User: The target is a CYTH domain-containing protein: MPKEIELKLSVVGESLAVLESLEACLSNQGFVLELQRKPLQNIYYDTPDKILNQHRMALRVRKKGDAFIQTLKTKGKSVSGLSERGEWEWELADNKLDISLLEGLDVWPEGMNLESLNAVFETNFVRHQVLIEWQGSEIELAFDQGEVLSKGKCLPIKEIELELMSGEVEALKSLAAVLGQAIHLKASDTSKAERGYSLLAAS

The starting binder is a nanobody of 117 residues: QLQLVESGGGLVQAGGSLRLSCTASGSTYQEGWFRQGPGKEREFVAGIGRDSGRTYYVDSVKGRFTISRDNAKNTLYLQMNSLKSEDTAVYYCAATTTRMPSPLDHWGKGTRVTVSS

Backbone model:
Amino acid sequence: MPKEIELKLSVVGESLAVLESLEACLSNQGFVLELQRKPLQNIYYDTPDKILNQHRMALRVRKKGDAFIQTLKTKGKSVSGLSERGEWEWELADNKLDISLLEGLDVWPEGMNLESLNAVFETNFVRHQVLIEWQGSEIELAFDQGEVLSKGKCLPIKEIELELMSGEVEALKSLAAVLGQAIHLKASDTSKAERGYSLLAAS
Amino acid sequence: QLQLVESGGGLVQAGGSLRLSCTASGSTYQEGWFRQGPGKEREFVAGIGRDSGRTYYVDSVKGRFTISRDNAKNTLYLQMNSLKSEDTAVYYCAATTTRMPSPLDHWGKGTRVTVSS
């Protein structure tokens, strides 16, 4: 089962120059790099009674340029912003959930009806990202800014994610400490999906 | 082992210009200039991206300094115009030998720039 290991850091306050501060911080650490800007549009799916959310799972279809990516994340552990979750990804031909790709998995709760999956909320944000080497580890650094959207209501997205692609978790913590010297950051255990469900419940 | 040799430092009056050079003994992927002023920590000055040729500058030098590269001579340049006393520092050339962006880990010995008022 593929695993995602990442450290999530929420940006504290209403700073307007977070991307500039991030770029300056990386330059001062000796990087010469360009963050790649990627608009990401995501539709999340669940059953009418929200079985996936009840089991701490999240299912989405992401539009990334001309590509469509279906992602399933399973229940994981998150402590002080550091999380580990099972994650499956599939490339899709179009912007439609493909249930057939889900049928072979052995992760479904009892009573799960895959045919009842419907769109429940969206997230739309711009990601600025780069893959770097830090202290012998490969880390995907991303700054996300945008919104969680549900039924005419929204919540902000403004956060940094450090995903461990190879190497040691301590490299994530080390990089986070360096970034925290330049940007007001707080470790967060609340996923974008969890924010979407909280917004959905409040309506 | 990659070696980086800076030259072009010296004494110059405020408002003047200098051009720094850094010749590399082998292939490099990311390159930049750093400086360390008296009693200060080393800071980034300018960088140049290998694939795009895009340049980056710390705000205090934008519009005054220009980074460039001569690939045939394997030489990195920093043209410094409208110099100010706060530009006084030892200037270091730095580079990587790997394609993945990482902290620049090969450093020259530095060249001193002194800007007099």

How does it sit on the target?

Expert: It covers a patch made of a helix, the loop that follows it, and nearby strands. Every structure here is modelled, and every effect on binding is a prediction rather than a measurement. Numbering is sequential along each chain, with no antibody scheme.

The binder's M100 to L104 stretch forms the centre. M100 rests against target L131, I132, E133 and E138. P101 touches target L33 and makes a backbone hydrogen bond with target E133, which binder S102 also contacts. P103 sits against target F31 and W134, while L104 meets target G30 and V32 and bonds backbone to backbone with G30. Around them, binder Q30, F34 and F44 touch target V32, G30 and S27, respectively. Binder Y56 lies on target L33 and E34, and binder R54 forms a salt bridge with E34.

User: Predict the outcome of the binder mutation P103→G on complex formation.

Expert: Complex formation is predicted to be disfavoured. The proline ring lies against target F31 and W134, whereas the glycine variant has no reliable placement. Glycine removes that ring and frees the backbone, probably costing both packing and rigidity. The starting design remains the running best.

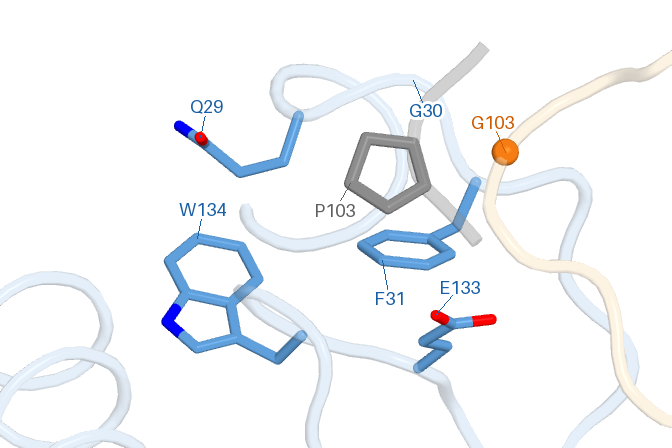
P103→G near target F31 and W134, with the old side chain in gray, the new residue in orange and target residues in blue. These views use one predicted model apiece and draw its polar contacts as dashes; some don't hold up in repeat predictions, and the text doesn't count them.

User: Is S102→R deleterious to binding?

Expert: No, it is predicted to be highly advantageous. Serine simply rests on target E133, while arginine keeps that contact and adds a salt bridge. Pairing a positive side chain with this acid likely explains the gain. S102→R is carried into the running best.

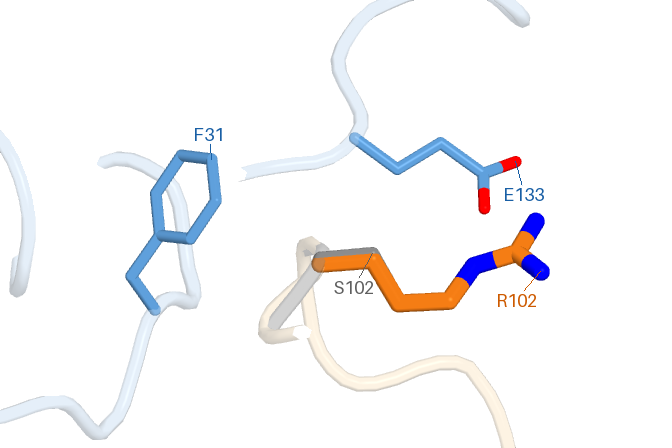
S102→R with target F31 and E133.

User: Determine whether binding rises after P103→L.

Expert: No, predicted binding falls steeply. Proline's fit against target F31 and W134 gives way to an uncertain binding mode. Leucine is hydrophobic too, so the position seems to depend on proline's shape or backbone restraint. The running best keeps P103.

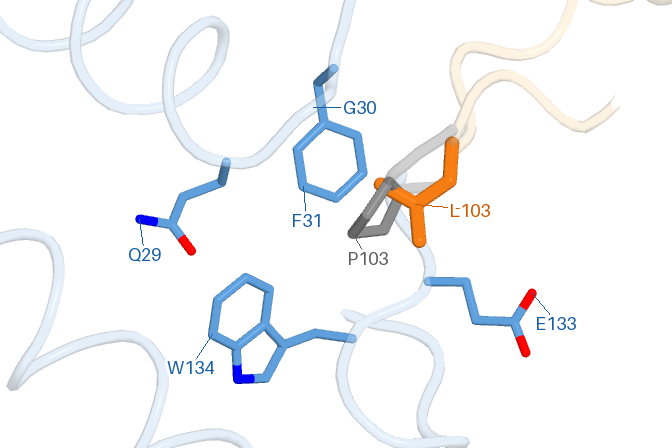
P103→L with target F31, E133 and W134.

User: What happens to affinity when G47→S is introduced into the binder?

Expert: Predicted affinity drops sharply. Glycine only grazes target V32, and serine presses against it. The added contact may crowd the valine or bury a hydroxyl without a partner. G47 stays.

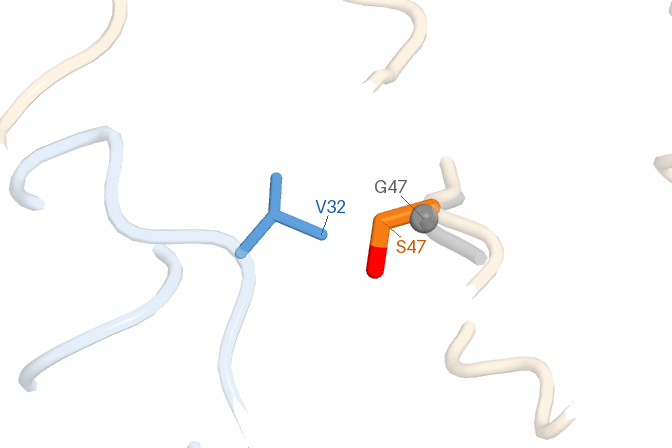
G47→S beside target V32.

User: Does the M100→I variant hold on to the target more tightly?

Expert: Seemingly not; its modelled grip stays similar. Isoleucine covers target L131, I132, E133 and E138 just as methionine does, suggesting that either hydrophobic side chain suits this strand surface. The running best retains M100.

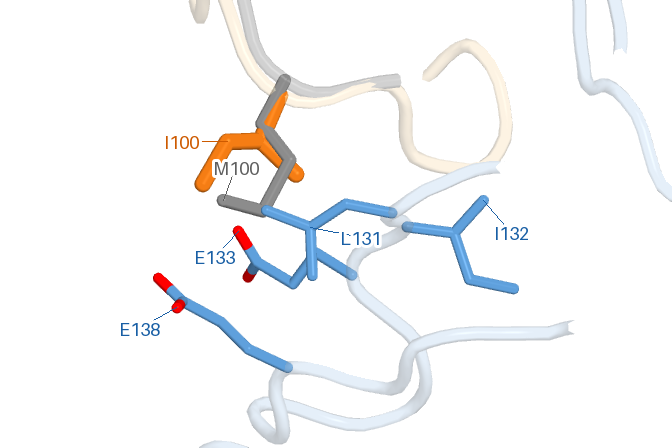
M100→I with target L131, I132, E133 and E138.

User: With R102 in place, how does P103→G affect complex formation?

Expert: Complex formation is predicted to be strongly disfavoured. The ring that meets target F31 and W134 is gone, and again no dependable pose emerges. The neighbouring salt bridge apparently cannot compensate, and the mutation is dropped.

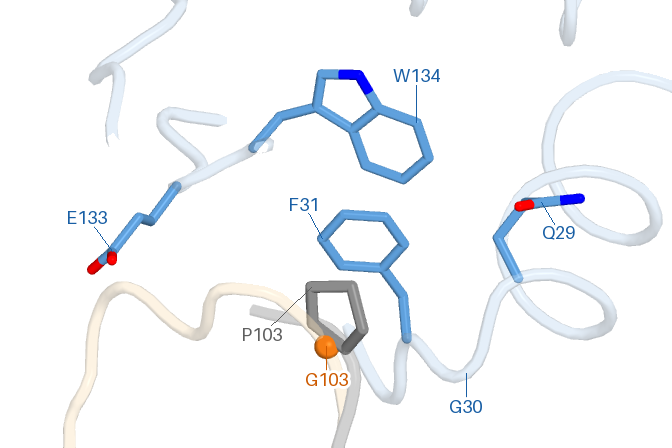
P103→G laid onto the earlier design's pose, near target F31 and W134.

User: Is S52→W deleterious to binding?

Expert: No, it is predicted to be roughly neutral. Serine just brushes target E34, and tryptophan makes no consistent target contact. The large ring probably lies outside the interface, where it matters little. The running best is unchanged.

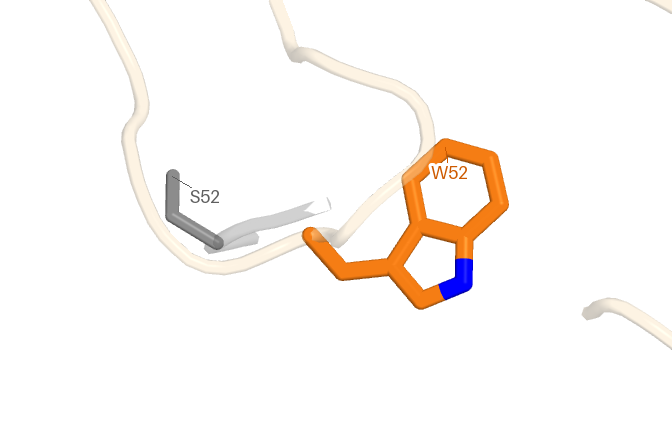
S52→W with the old binder laid onto the new pose and no target residue close enough to draw.

User: Does binding rise after L104→F?

Expert: No, it is expected to fall a long way. Leucine packs against target V32 while its backbone bonds to target G30, but the phenylalanine variant cannot be placed with confidence. A larger, rigid ring may not fit where the two backbones approach so closely. L104 is retained.

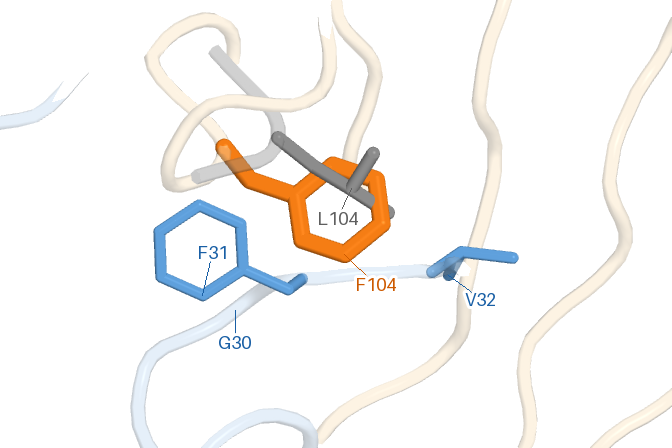
L104→F with target G30, F31 and V32.

User: What happens to affinity with P103→V?

Expert: Computed affinity falls sharply. Proline nestles against target F31 and W134, whereas valine leaves the pose unresolved. Valine is close in size, which hints that the closed ring matters more than bulk. This step leaves the running best as it is.

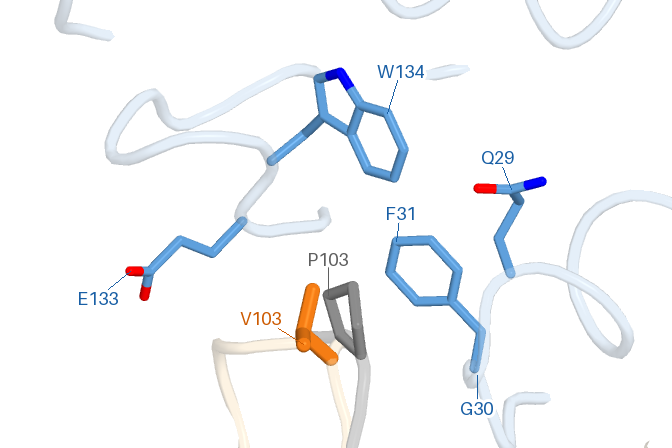
P103→V laid onto the earlier design's pose, near target F31 and W134.

User: Does the E31→M variant hold on more tightly?

Expert: Seemingly yes, its predicted grip tightens. Both glutamate and methionine only skim target V32, so the contacts do not explain the gain. Removing a negative charge near an acidic target surface is one possibility. M31 joins R102 in the running best.

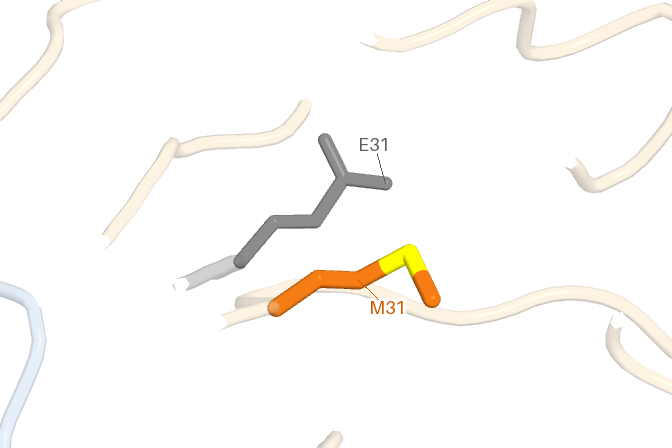
Binder E31→M, with no target residue close enough to draw.

User: Predict the outcome of Q30→L on complex formation.

Expert: Complex formation is predicted to be heavily disfavoured. Binder Q30 leans on target V32, and with leucine there is no trustworthy pose. Although leucine might seem a natural partner for valine, glutamine's slimmer shape or polar amide may help organise this part of the binder. Q30 stays.

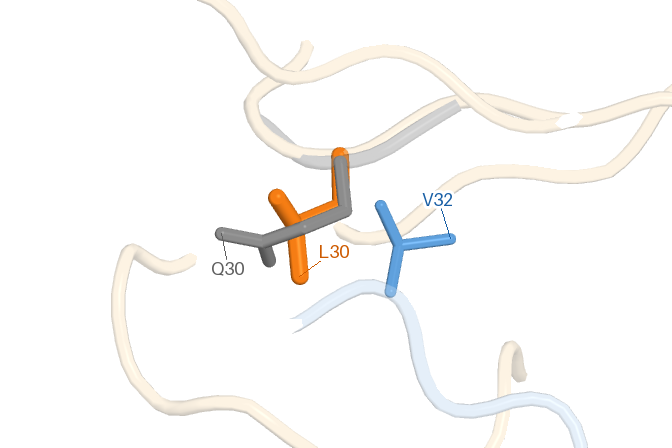
Q30→L laid onto the earlier design's pose, beside target V32.

User: Now that the binder carries M31, is P103→V deleterious?

Expert: Yes, it is predicted to be deleterious. This time valine does contact target F31 and W134, as proline does. Reaching the same partners is apparently not enough, which fits a role for proline in shaping the loop. The running best keeps proline.

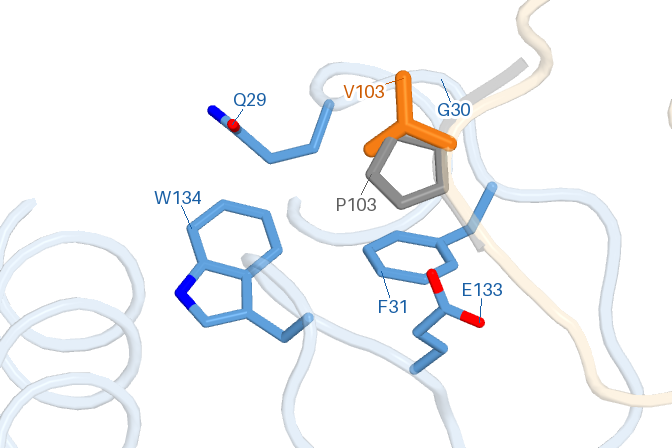
P103→V with target F31, E133 and W134.

User: Determine whether binding rises after R102→I.

Expert: No, modelled binding falls greatly. Arginine lies against target E133 and forms a salt bridge with it, while the isoleucine variant finds no convincing placement. Isoleucine cannot pair with the charge. Since uncharged serine does support a pose in the starting design, branching next to the backbone may be a further problem. R102 remains.

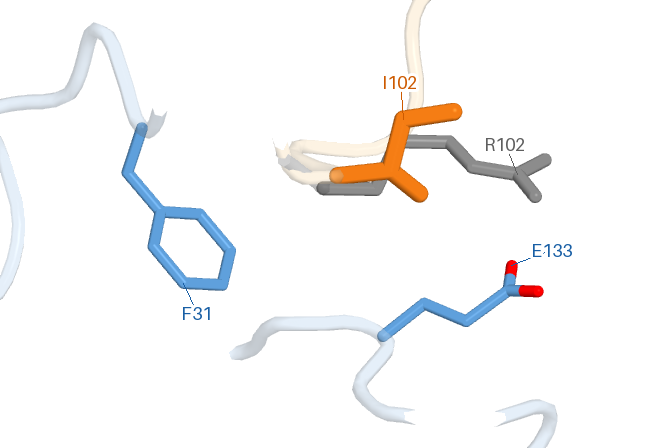
R102→I with target F31 and E133.

User: What happens to affinity when R54→Y is introduced?

Expert: Predicted affinity rises. Arginine's salt bridge to target E34 is lost, but tyrosine packs against target L33 and E34 and hydrogen bonds to the backbone of L33. Binder Y56 also changes partners. Before this step it touches target V32 and L33 and bonds to the L33 backbone; afterwards it rests on E23 and S27 of the target helix. The two tyrosines together may cover the surface well enough to outweigh the lost charge pair. Y54 enters the running best.

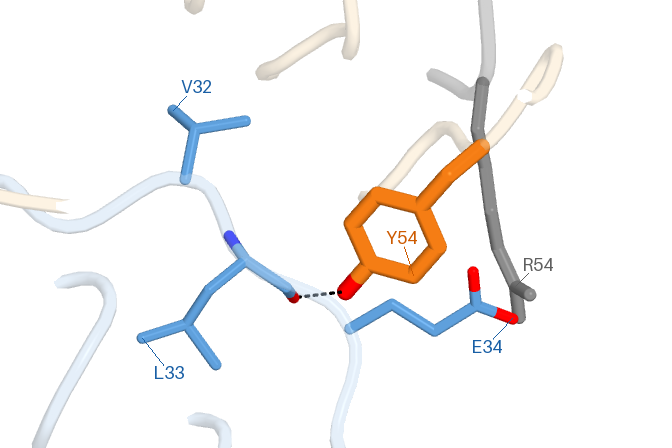
R54→Y with target V32, L33 and E34.

User: Does the P101→H variant hold on more tightly?

Expert: Seemingly not; its predicted grip loosens. Histidine keeps proline's contact with target L33 and the backbone bond to target E133, and adds target V130 and I132. Binder P103 also picks up target G30. These gains do not explain the loss, which may come from giving up proline's stiffness. P101 stays.

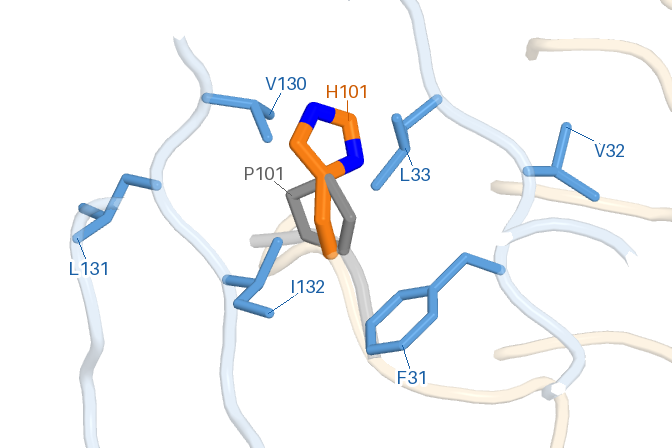
P101→H with target L33, V130 and I132.

User: Which design ranks highest overall?

Expert: The variant with E31→M, R54→Y and S102→R, which is predicted to bind far better than the start and has a confidently modelled interface. Its sequence is: QLQLVESGGGLVQAGGSLRLSCTASGSTYQMGWFRQGPGKEREFVAGIGRDSGYTYYVDSVKGRFTISRDNAKNTLYLQMNSLKSEDTAVYYCAATTTRMPRPLDHWGKGTRVTVSS

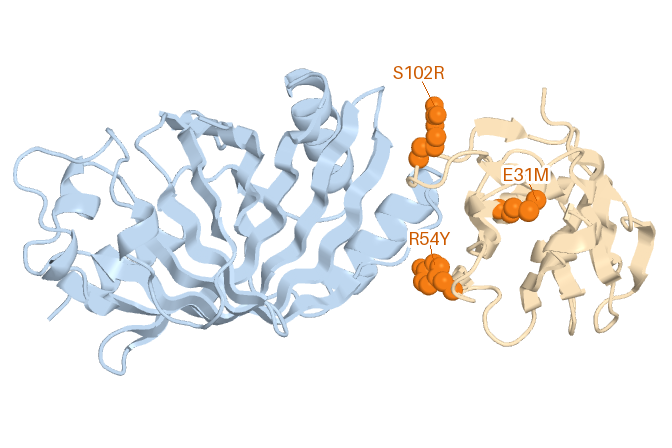
The whole final complex, with the target in pale blue, the binder in pale orange and the side chains from E31→M, R54→Y and S102→R as orange spheres.

User: What does this target want from a binder?

Expert: The predictions favour a well-shaped loop at binder positions 100 to 104, held by backbone hydrogen bonds to target E133 and G30. Position 100 accepts methionine or isoleucine against the strands. Position 101 prefers proline to histidine, and 102 does best with arginine paired to target E133. At 103, proline outranks glycine, leucine and valine against target F31 and W134, and at 104 leucine outranks phenylalanine beside target V32.

Outside that loop, they favour tyrosine at binder position 54, bonded to the backbone of target L33, with binder Y56 on the helix, and methionine over glutamate at 31. Binder F34 and F44 keep their contacts, though no step tests them, and tryptophan at 52 offers no clear benefit.

The changes to avoid, on these predictions, are replacing either loop proline, removing the arginine at 102, and disturbing the fit around target V32, where the binder fares better with Q30, G47 and L104 left in place.